Side-chain requirements for a nanobody against an antibiotic biosynthesis monooxygenase

A surface that mixes hydrophobic and charged residues asks a binder to exclude water from the first while leaving the second solvated or paired. The site considered here, on the antibiotic biosynthesis monooxygenase of an Acetobacteraceae bacterium, poses this problem: its helices and strands present phenylalanine, leucine and valine alongside several lysines and a glutamate.

Target sequence: MKQLKSRESLSMSETKIFITATITVEPKMFASLEPVLRDCADLSQKEAACLRYEVGADVQKVGRFVLSEIWENEAGFKAHLATAHFKKLGETLKKLSGVLDVIQTTPFSTMP

Starting nanobody sequence: EVQLVESGGGLVQAGGSLRLSCVASGIDSDLYYVAWYRQPPGNERDWVATILFNNTRYADSVKGRFTVSRDNAKNTLYLQMNSLEPEDTATYYCWDEVNEIWGQGTLVTVSS

Predicted structure:
């Protein structure tokens, strides 16, 4: 009982936020997405709370990208979601009918 | 600016179902990181569920009965409530974690 409340409390203030995300667009939309995604990645890496922001293109599925992110804490992650570069990416994905799937994880054998 | 409006509350018999909606408006109204809370009469506001992109978490008291979903095209968050119990009687609020805004609430009354 206390563990759930404590974990929620820690998630709100001090715990590192680990994100694995995928972006999928139709292959013909790759050229339209890539520059926006590069800009988002470049600017995200400059955010004070960003500990990792890496983007890779799926070698087997054209139009699919995998993002690996670490944010210093929840406040930093929320600030990222409010940035112009993240909002621009979201708007671009809506226009391109792209899909963004985001998973928050907890590292095995370590506590953030 | 972002505004949140909940709807779908009402009177329902125990065992029944309701679907609540939380509609966001405004240019920056993406519902990526949003929670549902409820305030039973005479009690404090309790966490019900959170959605972070595609990841959902639920309070133990509602697991298996409540489901959160999101329609990004409509900027709408849903809370599907099944197998309602009198203890679910409360005013339900949505909370946008990114913009830190509460909705006005929608009352759910579950009669025995």
């Amino acid at each position: 009982m206390k563990q759930l409340k404590s974990r929620e409390s820690l998630s709100m203030s001090e715990t590192k936020i680990f994100i694995t995300a995928t972006i999928t667009v139709e292959p013909k939309m790759f050229a339209s997405l890539e520059p926006v995604l590069r800009d988002c990645a470049d600017l995200s890496q400059k955010e004070a709370a960003c500990l990792r922001y890496e983007v890779g293109a799926d070698v087997q599925k054209v139009g699919r990208f995998v993002l690996s992110e670490i944010w210093e804490n929840e406040a930093g992650f929320k600030a990222h979601l409010a940035t112009a570069h993240f909002k621009k990416l979201g708007e671009t994905l809506k226009k391109l009918s792209g899909v963004l799937d985001v998973i928050q994880t907890t590292p095995f054998s370590t506590m953030p | 600016e972002v505004q949140l409006v909940e709807s779908g509350g009402g009177l329902v018999q125990a065992g029944g179902s309701l679907r609540l909606s939380c509609v966001a408006s405004g240019i920056d109204s993406d519902l990526y990181y949003v929670a549902w809370y409820r305030q039973p009469p005479g009690n404090e506001r309790d966490w019900v569920a959170t959605i972070l992109f595609n990841n959902t978490r639920y309070a133990d008291s509602v697991k298996g009965r409540f489901t959160v979903s999101r329609d990004n095209a409509k900027n709408t968050l849903y809370l599907q409530m099944n197998s309602l119990e009198p203890e679910d009687t409360a005013t339900y609020y949505c909370w946008d974690e990114v913009n830190e805004i509460w909705g006005q609430g929608t009352l759910v009354t579950v009669s025995s």

All structures and effects described here come from computation, and none has been measured by experiment. Residues are numbered sequentially along each chain, without an antibody numbering scheme. Every change is made in the nanobody, and each mutant is compared with its parent, the best design up to that point.

The first mutant combines Y32->R in CDR1 with F53->L in CDR2. Y32 rests on target F86, and F53 on target L81, F86, L100 and V102. The pair is predicted to be severely damaging, and no reliable pose emerges. Removing two aromatic rings from one hydrophobic patch is a plausible cause, though their shares cannot be separated.

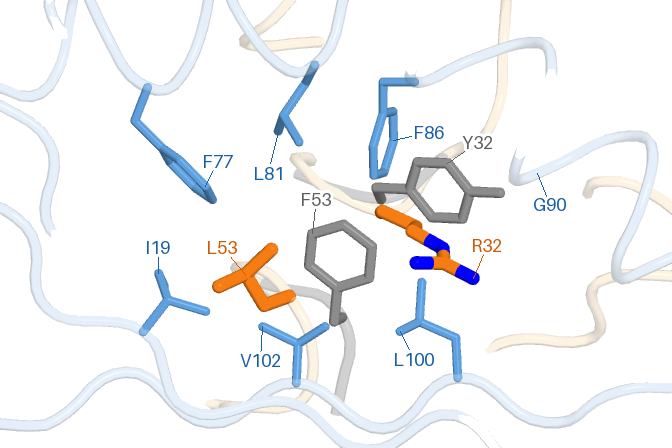
Y32->R and F53->L laid onto the parent's pose near target L81, F86, L100 and V102, with old side chains gray, new ones orange and target residues blue. Throughout, dashed lines are the polar contacts of just the one model drawn; the description keeps to bonds found in a majority of the models.

D30->R alters a CDR1 aspartate that forms a salt bridge with target K94, and N55->Y a CDR2 amide hydrogen-bonded to the backbone of target V102. The mutant scores below the parent. R30 only grazes target G90 and K94, while Y55 lies against target I103. That new packing probably fails to repay the loss of two polar interactions.

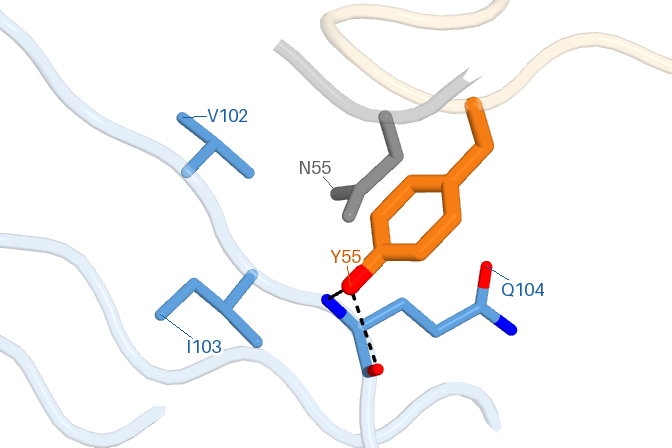
N55->Y beside target V102, I103 and Q104.

D28->G and Y33->E both fall in CDR1, where D28 pairs with target K87 and Y33 lies across target E74, K78 and L81, hydrogen-bonding to the glutamate. Together they are predicted to be damaging. The nanobody shifts, G28 makes no lasting contact, and E33 forms a salt bridge with target K78 while nanobody E100 loses its own. The tyrosine's broad contact seems to be spent merely on changing the lysine's partner.

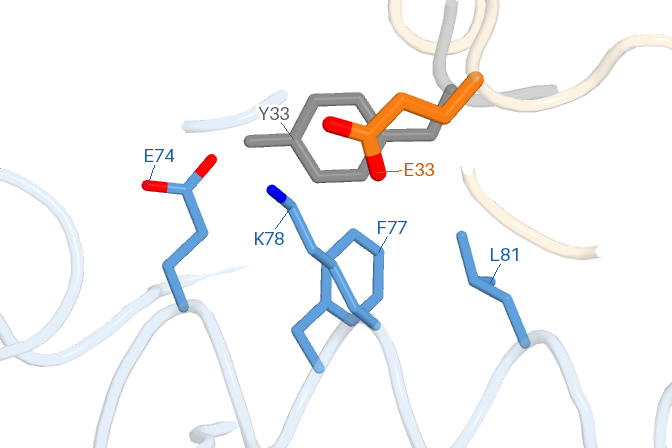
Y33->E among target E74, F77, K78 and L81.

In CDR2, L52->I changes a leucine lying on target F77 and Q104, and N54->I an asparagine hydrogen-bonded to target D101. This mutant scores far below the parent and cannot be placed with confidence. Both isoleucines branch close to the backbone and may strain the loop, and I54 lacks a polar side chain.

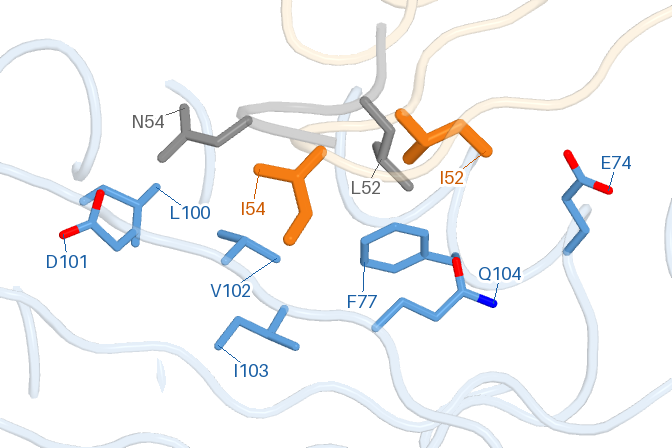
L52->I and N54->I near target F77, D101 and Q104.

L52->I is next paired with N54->P, altering the same contacts with target F77, Q104 and D101. The prediction is again severe damage, with no dependable pose. Proline may distort the turn, but the shared I52 could equally contribute to both results.

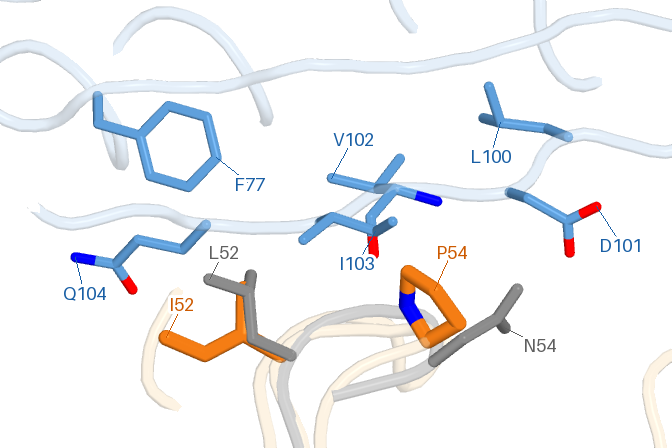
L52->I and N54->P laid onto the parent's pose near target F77, D101 and Q104.

R57->Y changes a CDR2 residue with no stable contact, and E97->D shortens a CDR3 glutamate that sits near target E74 and holds target K78 by a salt bridge and a backbone hydrogen bond. The mutant scores below the parent. D97 hardly reaches the lysine, the pose moves, and nanobody Y33 loses target E74. The extra methylene of glutamate probably matters for reach.

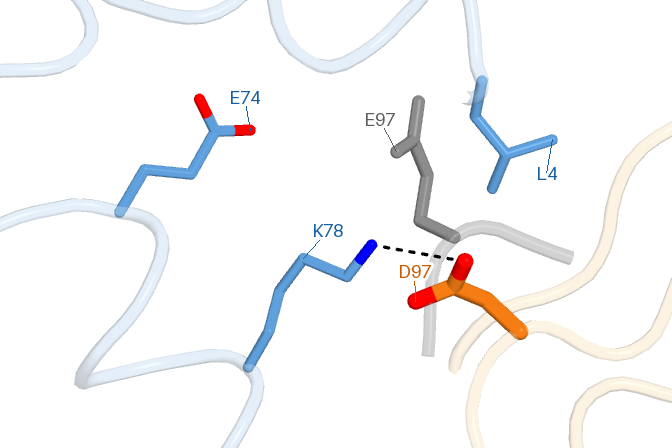
E97->D near target L4, E74 and K78.

Y32->I replaces the ring resting on target F86, and R57->L replaces the unengaged arginine. The combination is predicted to be strongly damaging. With no trustworthy pose, contacts cannot explain this, although isoleucine may cover the target phenylalanine less well than a flat ring does.

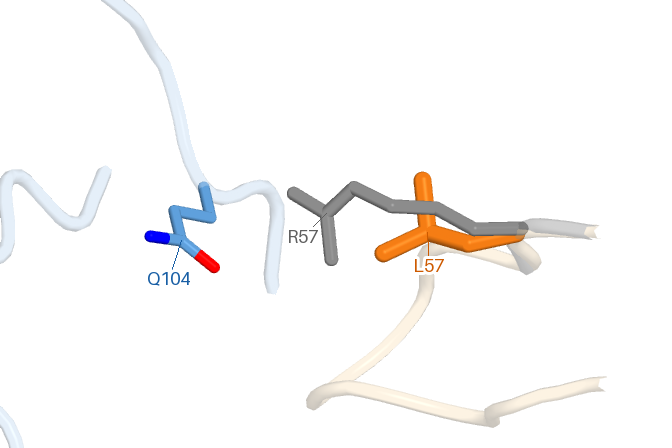
R57->L laid onto the parent's pose near target Q104.

F53->K, again with R57->L at the unengaged position, replaces the ring seated among target L81, F86, L100 and V102. The mutant scores far below the parent, and its placement is uncertain. Burying a charged amine among these nonpolar residues would probably be costly.

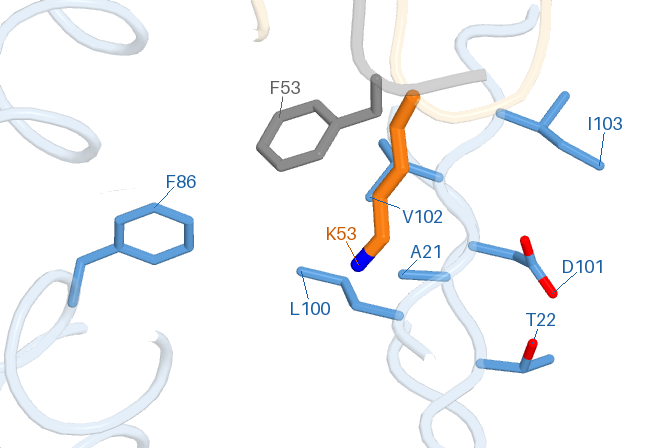
F53->K laid onto the parent's pose near target F86, L100 and V102.

D28->K and Y32->R change the partners of target K87 and F86, respectively. They are predicted to be severely damaging and yield no convincing complex. Two new positive charges facing a lysine-rich helix suggest repulsion, compounded by the loss of a ring.

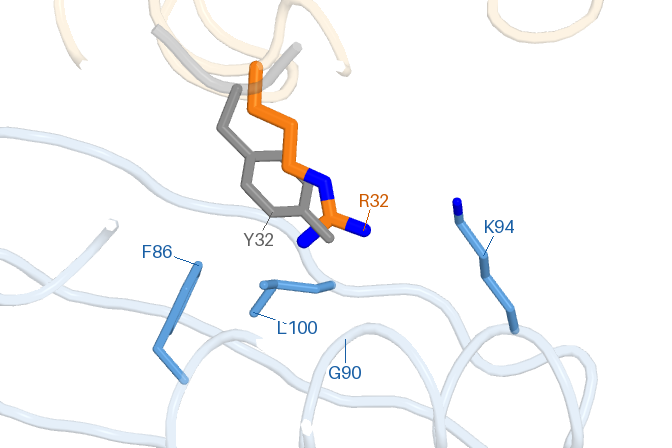
Y32->R near target F86, G90, K94 and L100.

L52->S and N54->L return to the leucine on target F77 and Q104 and the asparagine bonded to target D101. This mutant scores below the parent. In a shifted pose S52 is unengaged, while L54 packs against target I17, E74, F77 and Q104. The new leucine appears to take over the vacated surface, but nanobody E100 loses its salt bridge with target K78.

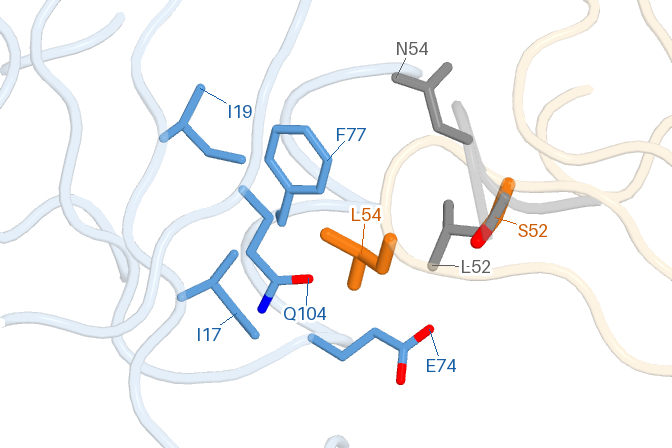
L52->S and N54->L near target I17, E74, F77 and Q104, with the parent laid onto the new pose.

L52->R puts a charge at the contact with target F77 and Q104, and E100->Q neutralizes a CDR3 partner of target K78. The pair is predicted to be damaging, and no pose is well supported. Both a charge beside the phenylalanine and the missing salt bridge could contribute.

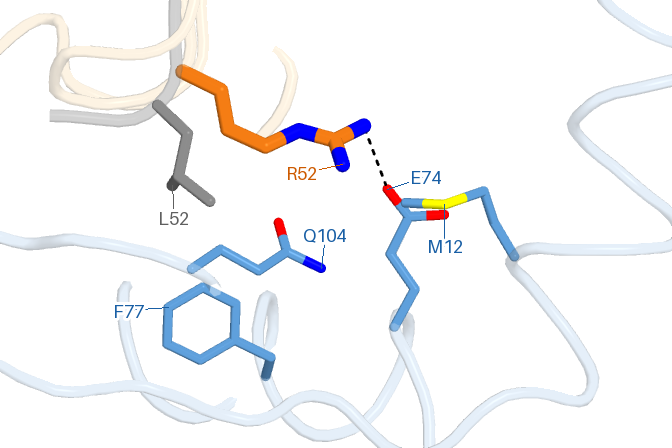
L52->R near target M12, E74, F77 and Q104.

N55->Q lengthens the amide bonded to the backbone of target V102, and N99->H changes a CDR3 residue without a steady partner. The mutant scores above the starting design and becomes the parent, carrying both changes forward. Q55 lies against target I103 and hydrogen-bonds to the backbone of target Q104. H99 only brushes target K2, but nanobody E100 gains a salt bridge with that lysine. Glutamine plausibly helps by adding packing while still bonding to the strand, although neither change is tested alone.

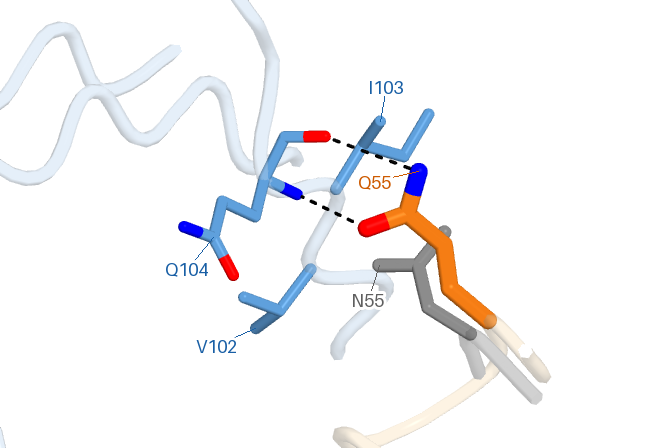
N55->Q beside target V102, I103 and Q104.

In this parent, D30->T removes the acid paired with target K94, and E100->L the acid paired with target K2 and K78. The changes are predicted to be strongly damaging. T30 keeps a hydrogen bond to its lysine, but L100 finds no stable partner and the pose shifts. Losing salt bridges in two loops at once is the likely cost.

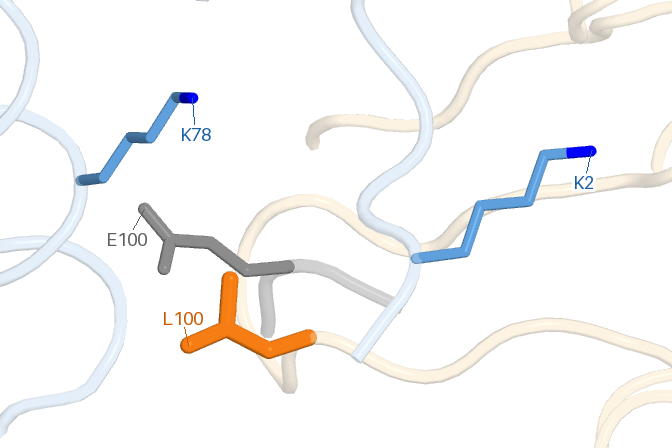
E100->L near target K2 and K78.

Y33->F removes the hydroxyl from a residue that now packs against target E74, F77, K78 and L81 and hydrogen-bonds to the first. It comes with N54->V, at a residue now only skimming target L100, D101 and V102. The mutant scores far below the parent. In the altered pose F33 retains only target K78 and L81, and V54 makes glancing contacts. Either the lost hydrogen bond or a branched residue in the CDR2 turn may be responsible.

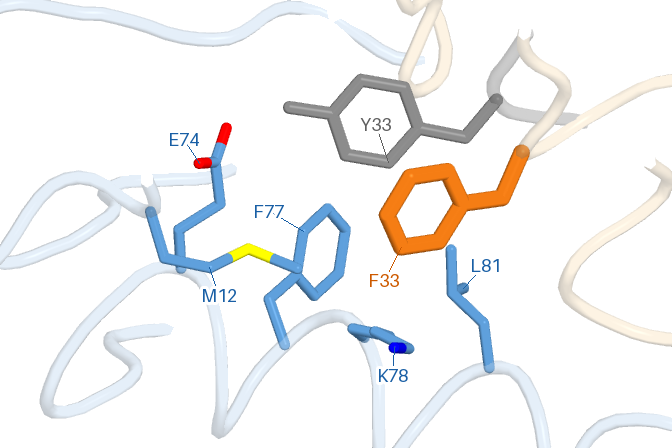
Y33->F among target E74, F77, K78 and L81.

D30->Y replaces the partner of target K94, and N54->L the asparagine lightly touching the target strand around D101. Severe damage is predicted, without a credible pose. Tyrosine cannot preserve the salt bridge, and asparagine may matter more for loop shape than its sparse contacts suggest.

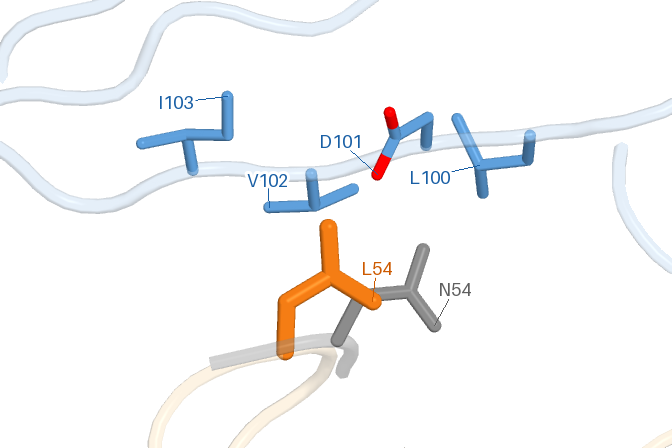
N54->L beside target L100, D101, V102 and I103.

L31->F enlarges a CDR1 residue with no stable contact, and L52->W enlarges the leucine on target F77 and Q104. The pair is predicted to be advantageous, and both changes pass into the new parent. F31 remains unengaged, whereas W52 spreads over target I19, F77, V102, I103 and Q104. As the pose adjusts, nanobody Y32 reaches target L100 and nanobody F53 reaches target F77, while nanobody D28 loses target K87. The indole's wider hydrophobic coverage is the likeliest benefit, though an indirect role for F31 remains possible.

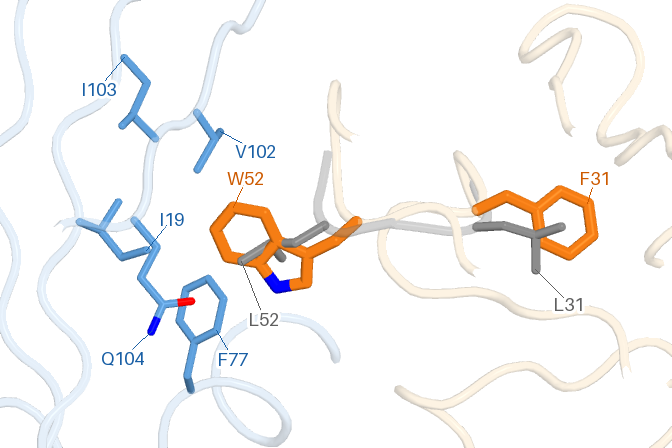
L31->F and L52->W, shown with target I19, F77, V102, I103 and Q104.

Y33->F is now combined with V98->A in CDR3. Here Y33 hydrogen-bonds to target E74 and leans on target K78, while V98 covers target L81 and A82. The mutant scores far below the parent. F33 scarcely meets target E74 and L81, and A98 keeps only the leucine. Trimming two side chains against the same helix probably loosens the fit.

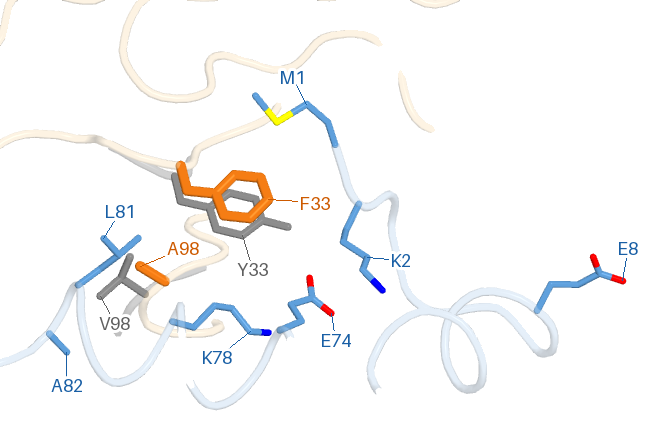
Y33->F and V98->A near target E74, K78, L81 and A82.

D30->E lengthens the acid paired with target K94, and V98->A again shortens the residue on target L81 and A82. The combination is predicted to be strongly damaging. E30 merely brushes target G90 and K94, and A98 touches only target L81. The salt bridge disappears although the charge is conserved, suggesting that it depends on the geometry of aspartate.

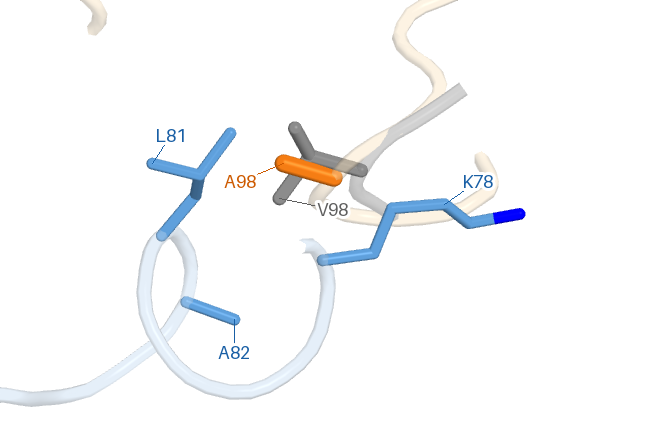
V98->A beside target K78, L81 and A82.

S29->F changes a CDR1 serine with no steady contact, alongside V98->A at the valine on target L81 and A82. This mutant scores above the parent, and both changes are kept. F29 makes no lasting contact, but the nanobody settles differently: A98 rests on target A82 and forms a backbone hydrogen bond with target K87, and nanobody F31 now meets target F86, G90 and L100. Nanobody Y33 gives up its hydrogen bond to target E74. Because V98->A also appears in two strongly damaging mutants, its effect seems to depend on context, perhaps on F29 rearranging CDR1.

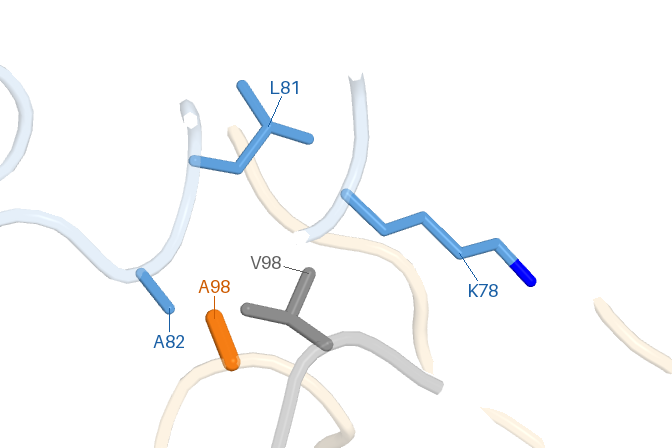
V98->A shown with target K78, L81 and A82.

This last mutant is the best design overall. It carries S29->F, L31->F, L52->W, N55->Q, V98->A and N99->H, scores far above the starting nanobody, and has a confidently predicted interface.

Final sequence: EVQLVESGGGLVQAGGSLRLSCVASGIDFDFYYVAWYRQPPGNERDWVATIWFNQTRYADSVKGRFTVSRDNAKNTLYLQMNSLEPEDTATYYCWDEAHEIWGQGTLVTVSS

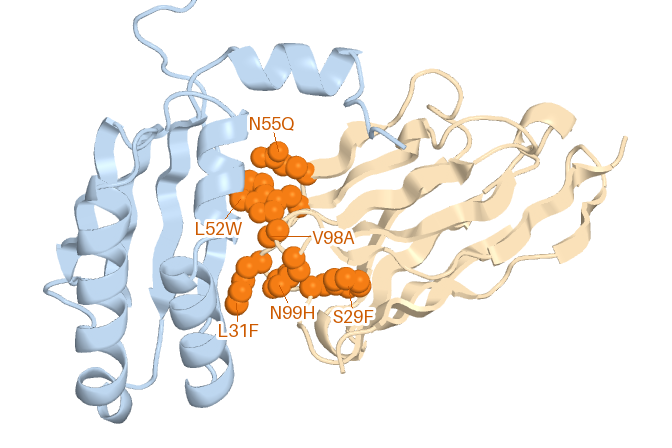
The whole final complex, with the target pale blue, the nanobody pale orange and side chains that differ from the start as orange spheres.

The predictions favor an aromatic center spanning the target's helices and strands. From CDR1, F31 covers target F86, G90, K94 and L100, Y32 covers target L81, F86 and K87, and Y33 covers target F77, K78 and L81. From CDR2, W52 lies over target I19, F77 and V102, and F53 over target L100 and V102.

Around this center, the favored polar residues are matched in length as well as charge: aspartate at 30 for target K94, glutamate at 97 for target K78, and glutamine at 55 for target Q104. Nanobody R57, initially unengaged, ends up paired with target E74. In CDR3, H99 rests on target K87, and the small A98 is favored only in the mutant that also carries F29.

The predictions argue against replacing the rings at nanobody positions 32, 33 and 53 with charged residues, or those at 32 and 53 with aliphatic ones, and against facing the target's lysines with positive charges. Every mutant that replaces nanobody D30, Y33 or N54 also scores below its parent, even when the substitution is conservative. Since all changes come in pairs, these preferences are inferences, and they are firmest where different combinations agree.